Interviewer: How does a binder grip a site made of loops, where hydrophobic side chains sit among charges of both signs? Our target is mannose-6-phosphate isomerase from a candidate division KSB1 bacterium, possibly just one domain of it, and our binder is a nanobody.

Target sequence: MRKKTSIMTQQDGYFVRHISEVQTVPCMCGSSTRIIPSTEGLEANVHLTHIVDSKLHYHKKSVEIYYIVQGSGKMVLGDQTFDIRTGSLIYIPREVPHRGYGDFKALIVGIPPVDSQDEFVLEEA

Starting nanobody: EVQLVESGGGVVQPGGSLRLSCVASRILFDDDSFAWYRQTPGNQRDWLATIISRRSIYYADSVKGRFTVSRDNAKNTVYLQMNSLRPEDTALYYCRDLGEKYWGQGTLVTVSS

A model of the two together, with the target as the first chain:
Amino acid sequence: MRKKTSIMTQQDGYFVRHISEVQTVPCMCGSSTRIIPSTEGLEANVHLTHIVDSKLHYHKKSVEIYYIVQGSGKMVLGDQTFDIRTGSLIYIPREVPHRGYGDFKALIVGIPPVDSQDEFVLEEA
Amino acid sequence: EVQLVESGGGVVQPGGSLRLSCVASRILFDDDSFAWYRQTPGNQRDWLATIISRRSIYYADSVKGRFTVSRDNAKNTVYLQMNSLRPEDTALYYCRDLGEKYWGQGTLVTVSS
Repeated sequence: MRKKTSIMTQQDGYFVRHISEVQTVPCMCGSSTRIIPSTEGLEANVHLTHIVDSKLHYHKKSVEIYYIVQGSGKMVLGDQTFDIRTGSLIYIPREVPHRGYGDFKALIVGIPPVDSQDEFVLEEA
Repeated sequence: EVQLVESGGGVVQPGGSLRLSCVASRILFDDDSFAWYRQTPGNQRDWLATIISRRSIYYADSVKGRFTVSRDNAKNTVYLQMNSLRPEDTALYYCRDLGEKYWGQGTLVTVSS
């Protein structure tokens, strides 16, 4: 394989990636396949994340969009809890606490890319 | 060396009210974020409420409608107004600076019948 799918030139700017070519890593919520990592310097991060549970948290700088590709669960948004399932889309504004739990895979887009310093966890001592 | 000092705890009858204060050892700005927690023996600290900014204030279901968070930046203070107190609200109450990730030492609230 020439490195065309893994190399981004400044002039081209576009690419195609398949999840089979991207490493899945463990995370506190389950696992995450970081198709566009937050550190890549693009306009958004794009993760395919398997969520079993997560802690209530918010971001000050980024909005997030979740699209549920498989499974079901619940999503806490601010002061409310919603049932979610395959095909649900969740828009999460800045400064809105959120938590997902259940057994689902979500395509998660952060705009701008979620900075590790921009995650404020509310639960736990 | 940021410090947070909670105060205003005490003994109160069910249905009563208390106002807790959290005084910070630093100047507060509108984008500083704080949260209140409580803890009973043998349990983790439970999140109660957070003030992220002037307009971003959120509450746990257990206290929604009874507790109110506010702030006075001129006094470097965050408040928790607790109304309609119940015996199950008896706990050690903590404030937390979410940006600096510091905890106060706590103030005890006892709601006795």

Designer: It has to cover the hydrophobic groups while giving polar ones partners to replace the water they lose. All structures and binding outcomes here come from computation, not experiment. Numbering runs sequentially along each chain, without an antibody scheme, and each variant is compared with the parent, the best design so far.

Interviewer: Take Leu98→Phe in CDR3, where the leucine rests against target Tyr58 and Leu122.

Designer: Computed binding goes down sharply. No reliable bound arrangement emerges, so I can only infer that the ring is too bulky for that space.

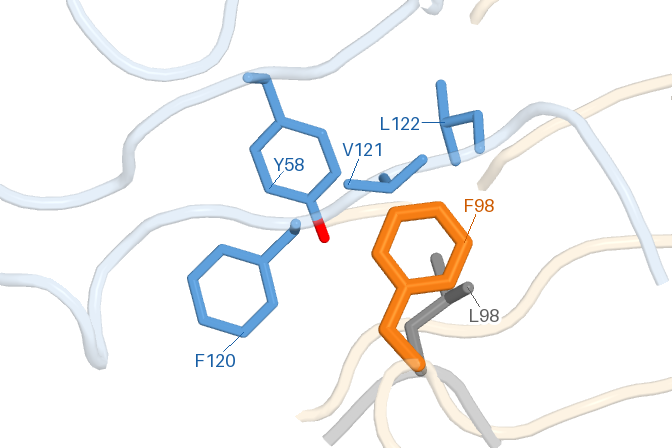
Leu98→Phe overlaid on the parent's pose near target Tyr58 and Leu122, with the old side chain gray, the new one orange and target residues blue. Here and below, any dashes link polar atoms that lie close in one sampled model; the discussion ignores those that don't recur across predictions.

Interviewer: What about Ile52→Leu with Arg96→Tyr? In CDR2, Ile52 contacts target Tyr58, Glu95 and Pro97, while Arg96 in CDR3 grazes target Val121, Leu122 and Glu124.

Designer: The pair is predicted to be strongly deleterious, and its placement is uncertain. Either the altered branching or the lost charge could be responsible.

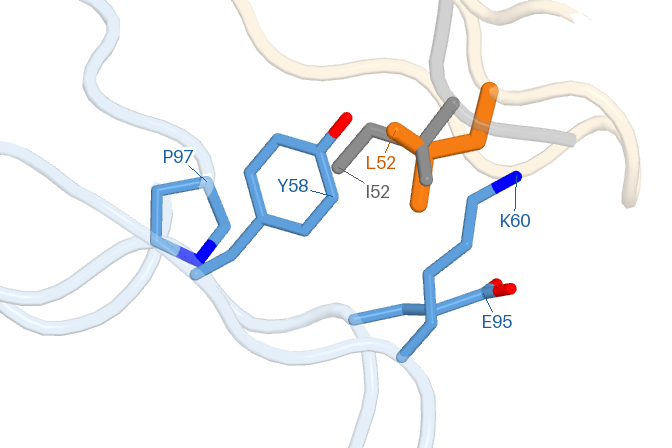
Ile52→Leu overlaid on the parent's pose, with target Tyr58, Glu95 and Pro97.

Interviewer: In CDR2, Ser56 hydrogen-bonds to target Glu95, and Tyr59 just brushes target Asp79. How do Ser56→Arg and Tyr59→Arg fare together?

Designer: They score below the parent. Arginines near acidic residues look plausible, but there is no dependable model of the complex to show any pairing.

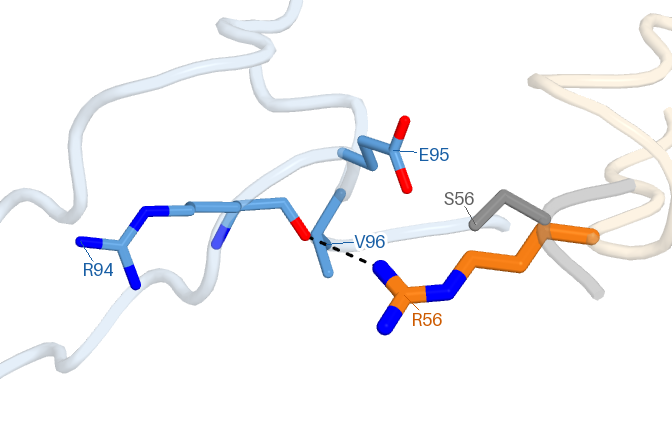
Ser56→Arg beside target Arg94, Glu95 and Val96.

Interviewer: And Tyr59→Arg alone?

Designer: It is expected to reduce affinity greatly, again without a trustworthy pose. Arg56 therefore seems to have softened the loss in the pair. The tyrosine's marginal contact doesn't explain so large an effect.

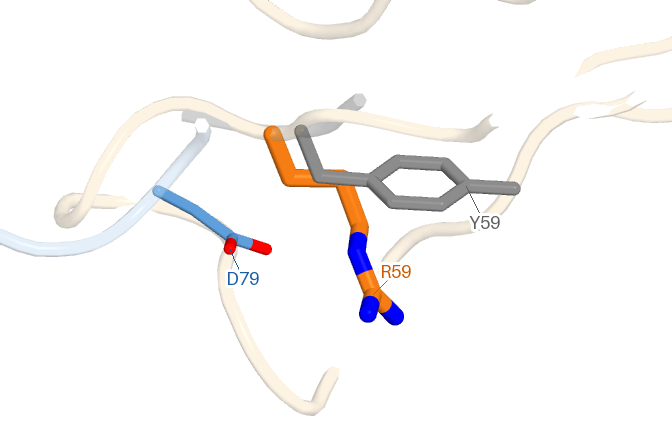
Tyr59→Arg beside target Asp79.

Interviewer: Suppose we combine Ser53→Gly and Tyr58→Phe in CDR2. The serine hydrogen-bonds to target Glu95, and the binder's own Tyr58 lies against target Gly78 and Pro97.

Designer: That is predicted to destabilize the complex severely, leaving the geometry unresolved. Both substitutions remove a hydroxyl, and glycine may loosen the loop, but I can't separate their effects.

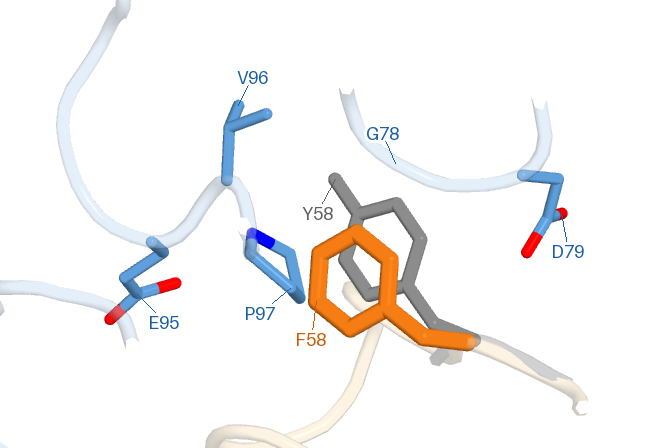
Binder Tyr58→Phe overlaid on the parent's pose, near target Gly78 and Pro97.

Interviewer: Ser33 in CDR1 hydrogen-bonds to target Tyr58 and Lys60. What does Ser33→Met do?

Designer: It scores far below the parent and cannot be placed with confidence. Methionine lacks the hydroxyl for those bonds and probably needs more room.

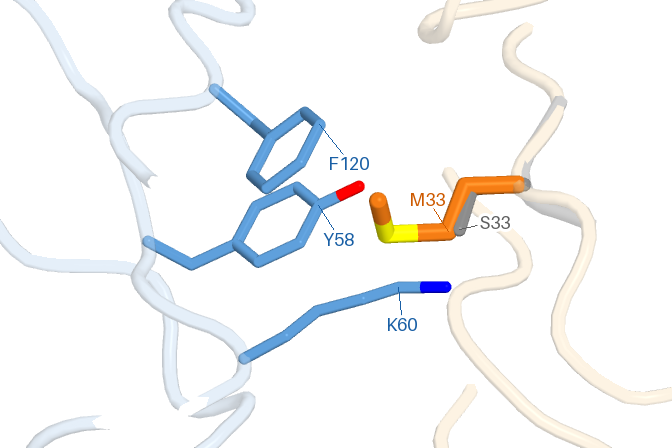
Ser33→Met overlaid on the parent's pose, with target Tyr58, Lys60 and Phe120.

Interviewer: How about Thr50→Val with Gly99→Asp? Thr50 in CDR2 touches target Leu122, and Gly99 in CDR3 has no consistent partner.

Designer: Computed binding goes up substantially, and this variant becomes the parent. Val50 keeps the contact with Leu122, while Asp99 forms a salt bridge to target Lys60. Valine replaces threonine's hydroxyl with a methyl, which should suit a leucine neighbor, and aspartate supplies a complementary charge. This comparison cannot divide the credit.

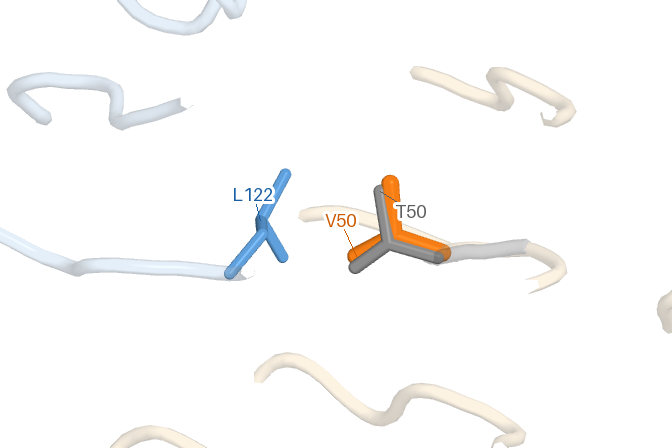
Thr50→Val beside target Leu122.

Interviewer: Phe29 in CDR1 makes no lasting contact with the target. What happens with Phe29→Thr?

Designer: It is expected to enhance affinity, so Thr29 joins Val50 and Asp99 in the parent. The threonine has no steady partner either, although binder Ser56 gains packing against target Glu95. The benefit may be indirect, perhaps through loop shape; the contacts don't settle it.

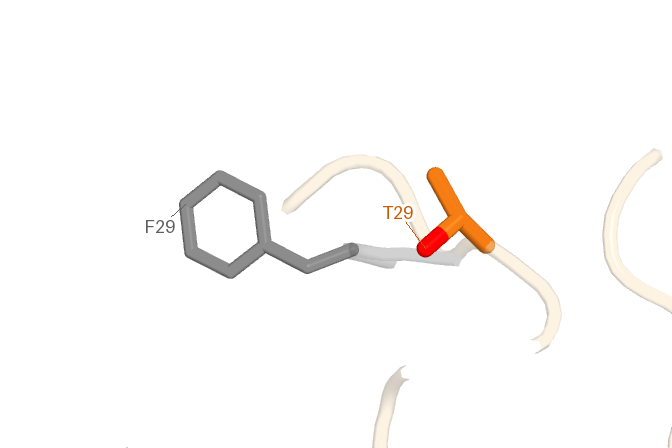
Phe29→Thr with the earlier binder overlaid on the new pose and no target residue close enough to draw.

Interviewer: Consider Ile52→Val with Tyr59→Phe. The isoleucine sits against target Tyr58, Glu95 and Pro97, and the tyrosine scarcely reaches target Asp79.

Designer: The combination is predicted to be neutral, so the parent stays. Val52 keeps Tyr58 and Glu95 but loses Pro97, while the backbone of Phe59 hydrogen-bonds to Asp79. The loss and gain may cancel, or both may matter little.

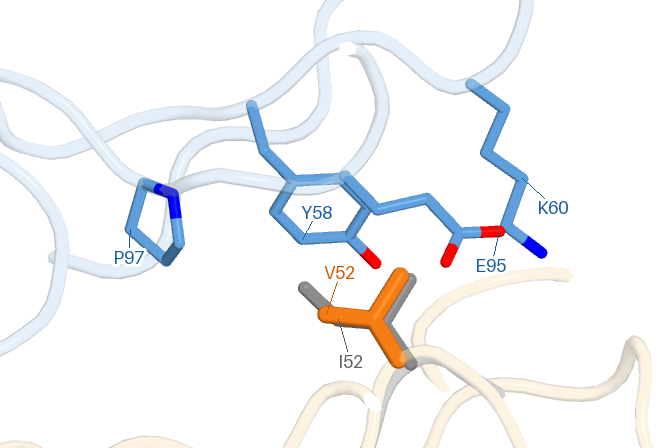
Ile52→Val among target Tyr58, Lys60, Glu95 and Pro97.

Interviewer: What of Ser56→Lys, where the serine both touches and hydrogen-bonds to target Glu95?

Designer: Computed binding goes down. Lysine still lies against Glu95, but it hydrogen-bonds to the backbone of target Arg94 and makes no salt bridge. Its length probably carries the charge past the carboxylate that serine reaches directly.

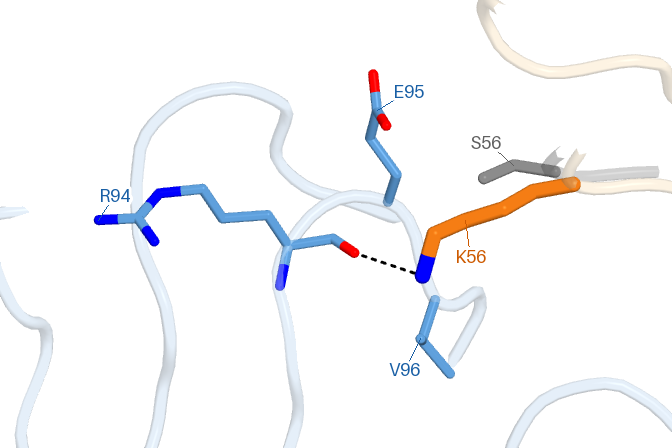
Ser56→Lys beside target Arg94, Glu95 and Val96.

Interviewer: And Tyr58→Met on the binder, replacing the ring that covers target Gly78 and Pro97?

Designer: That is predicted to be deleterious. Methionine touches the same residues, but contacts shift elsewhere. Binder Ser33 loses its bond to target Lys60, and binder Arg45 loses its backbone bond and packing with target Glu124. Binder Gln44 gains contact with target Ala125, and binder Arg55 with target Pro93 and Glu95. A flexible chain may position the nanobody less well than a flat ring.

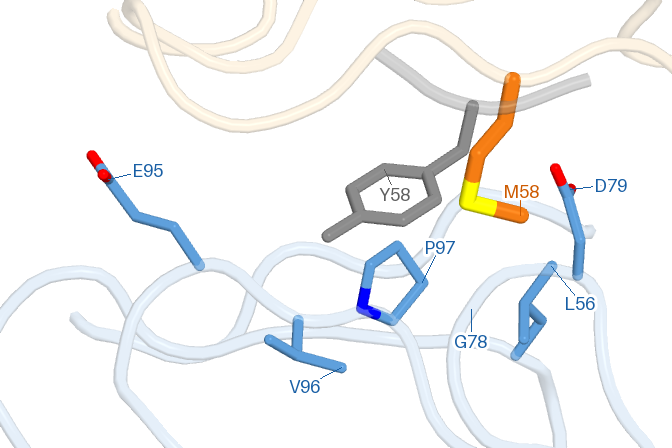
Binder Tyr58→Met near target Gly78, Asp79 and Pro97.

Interviewer: Now pair Tyr58→Leu at that position with Ser33→Pro, replacing the serine bonded to target Tyr58 and Lys60.

Designer: The expected reduction in affinity is large. Leu58 contacts target Gly78, Asp79 and Pro97, but Pro33 hardly reaches the serine's partners. Binder Asp31 loses its backbone bond to Lys60, and binder Ser56 lets go of target Glu95, though binder Asp99 adds packing against Lys60. Lost hydrogen bonds are a likely cause, with either substitution potentially contributing.

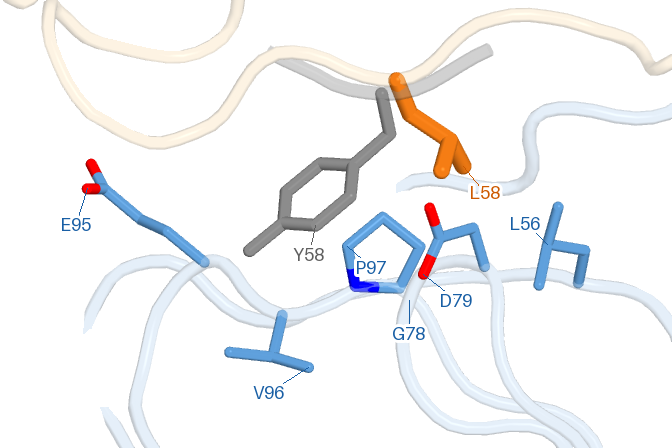
Binder Tyr58→Leu near target Gly78, Asp79 and Pro97.

Interviewer: Asp31 in CDR1 bonds to target Lys60 through its backbone. How does Asp31→Ile compare?

Designer: It scores below the parent. Ile31 has no persistent target contact, binder Ser33 loses its bond to Lys60, and binder Ser56 separates from target Glu95, while binder Trp103 picks up target Glu124. I infer that aspartate helps hold the loop in place, so a side chain can matter even when the backbone makes the contact.

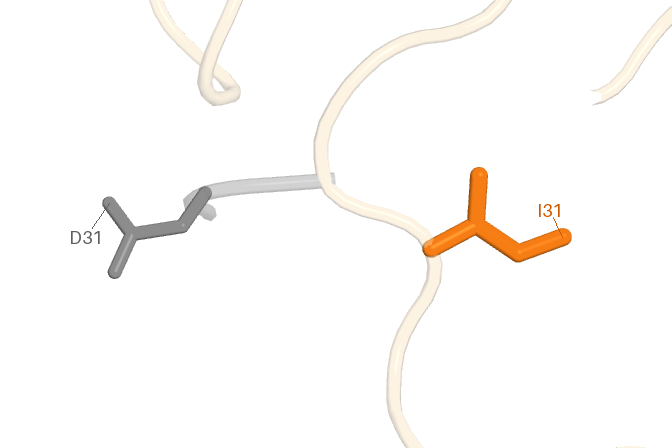
Asp31→Ile with the parent overlaid on the new pose and no target residue near enough to draw.

Interviewer: What about binder Tyr58→Trp with Asp99→Gln? Those positions supply the contact with target Gly78 and Pro97 and the salt bridge to target Lys60.

Designer: Computed binding is essentially unchanged, and neither substitution is kept. Trp58 preserves the packing and bonds to the backbone of target Glu95. Gln99 gives up the bridge and only skims target Phe120. Binder Ser56 moves its bond to Glu95's backbone, and binder Ile52 gains contact with Lys60. The larger ring may compensate for the missing charge.

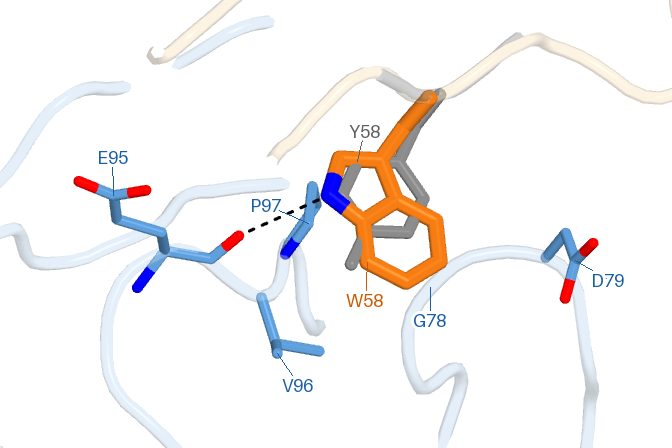
Binder Tyr58→Trp with target Gly78, Glu95 and Pro97.

Interviewer: Take Val50→Arg with Asp99→Phe, changing the binder's partners for target Leu122 and Lys60.

Designer: Together they are predicted to destabilize the complex greatly, and no convincing pose remains. Putting a long, charged side chain by the leucine could be costly, as could replacing the lysine's acidic partner with a ring.

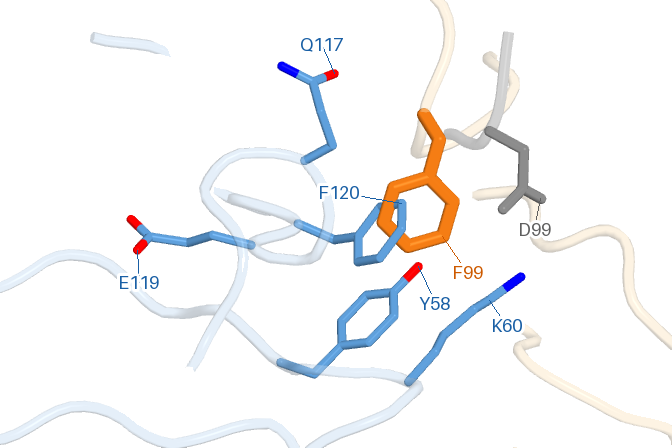
Asp99→Phe overlaid on the parent's pose, near target Lys60, Glu119 and Phe120.

Interviewer: How does Leu98→Ile do, given the leucine's contacts with target Tyr58 and Leu122?

Designer: It scores about level with the parent, which keeps leucine. Isoleucine retains Leu122 and trades Tyr58 for target Phe120. This patch seems to accept a similarly sized aliphatic group, unlike the earlier phenylalanine.

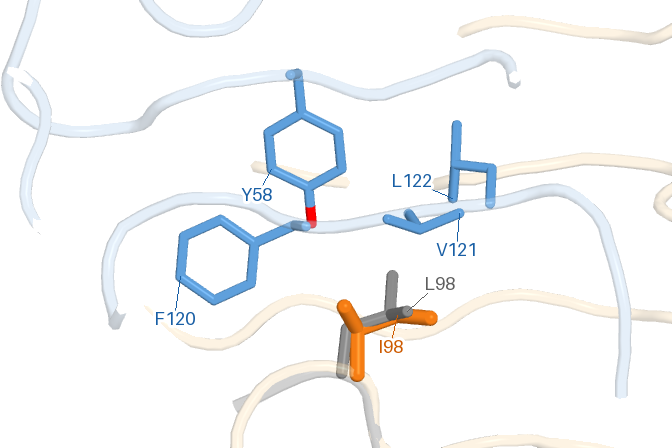
Leu98→Ile among target Tyr58, Phe120 and Leu122.

Interviewer: And Asp99→Gly, restoring the starting residue at the position that bridges to target Lys60?

Designer: The reversal is expected to reduce affinity. Glycine makes only glancing contact with target Phe120, and the salt bridge is gone. This isolates a contribution from Asp99, probably through charge pairing, without establishing how much Val50 adds.

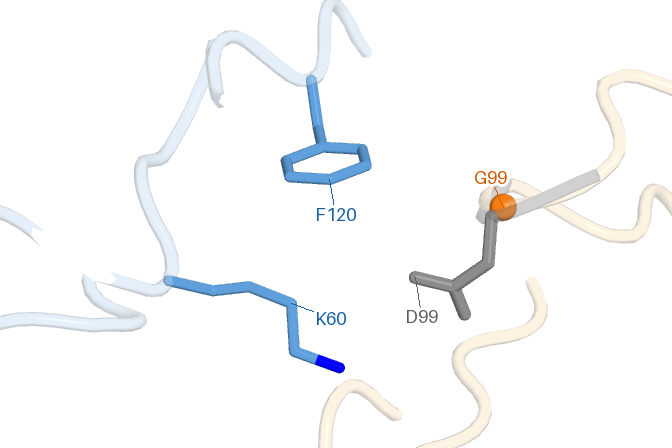
Asp99→Gly beside target Lys60 and Phe120.

Interviewer: What follows from Ser33→Val, at the serine that hydrogen-bonds to target Tyr58 and Lys60?

Designer: Computed binding goes down steeply. Valine touches that tyrosine but makes neither bond. Binder Leu98 also loses contact with the tyrosine, and binder Ser56 with target Glu95. Since even a modest hydrophobic replacement fares so poorly, serine's hydroxyl, its small size or both probably matter.

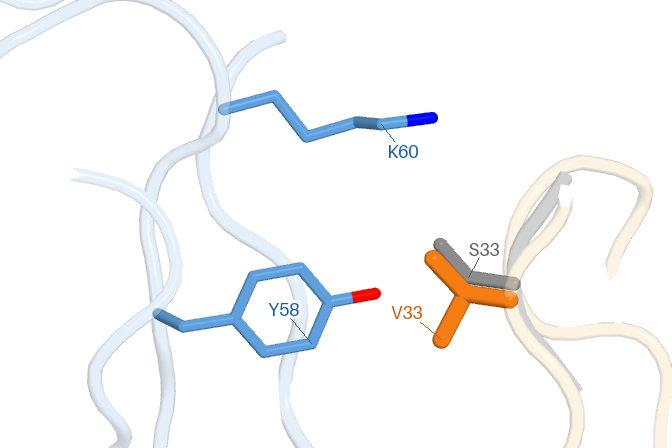
Ser33→Val beside target Tyr58 and Lys60.

Interviewer: And Ser33→Tyr at that same position, together with Val50→His, where the valine meets target Leu122?

Designer: This variant is predicted to be highly deleterious, with no reliable placement. Tyrosine holds its hydroxyl much farther out than serine, and histidine brings bulk and polarity toward the leucine. Either could spoil the fit.

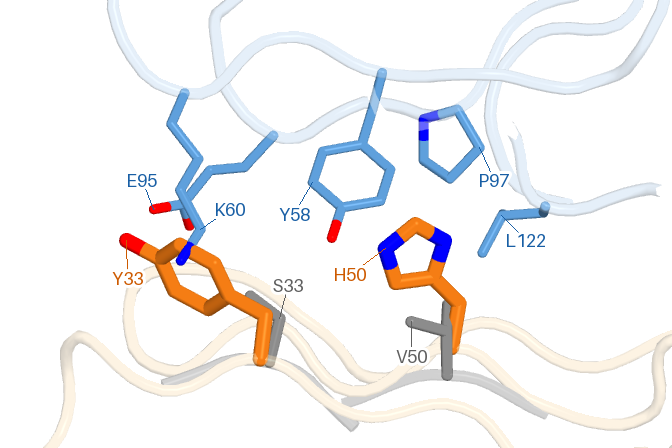
Ser33→Tyr and Val50→His overlaid on the parent's pose, with target Tyr58, Lys60 and Leu122.

Interviewer: Which design comes out best overall?

Designer: The one carrying Phe29→Thr, Thr50→Val and Gly99→Asp. It scores far above the starting nanobody, and its interface is modelled with confidence.

Its sequence is: EVQLVESGGGVVQPGGSLRLSCVASRILTDDDSFAWYRQTPGNQRDWLAVIISRRSIYYADSVKGRFTVSRDNAKNTVYLQMNSLRPEDTALYYCRDLDEKYWGQGTLVTVSS

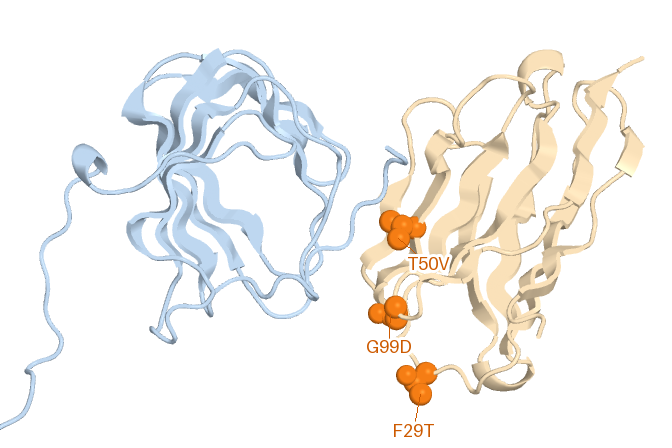
The whole final complex, with the target pale blue, the binder pale orange and the side chains of binder Thr29, Val50 and Asp99 as orange spheres.

Interviewer: So what does this target want from a binder?

Designer: The predictions favor compact aliphatic side chains around target Leu122: valine at binder position 50, though it is never changed alone, and leucine or isoleucine at 98. The nanobody's framework also takes part, with Tyr37 and Trp47 against that leucine, Arg45 in a salt bridge with target Glu124, and Gln44 bonded to the backbone of target Ala125.

Around target Lys60, they favor a polar set made of binder Ser33, the backbone of Asp31 and the charge of Asp99. Target Glu95 takes hydrogen bonds from binder Ser53 and Ser56, with Ile52 packed alongside. Target Gly78 and Pro97 suit tyrosine at binder position 58, or possibly tryptophan. Away from the contacts, threonine is preferred to phenylalanine at binder position 29.

They argue against replacing binder Ser33, and against isoleucine at 31, lysine at 56, methionine at 58, arginine at 59 and phenylalanine at 98. Large polar residues at 50 are suspect too, though seen only in pairs. Added charge is favored where it can actually reach its partner, and a nearby opposite charge alone is not enough.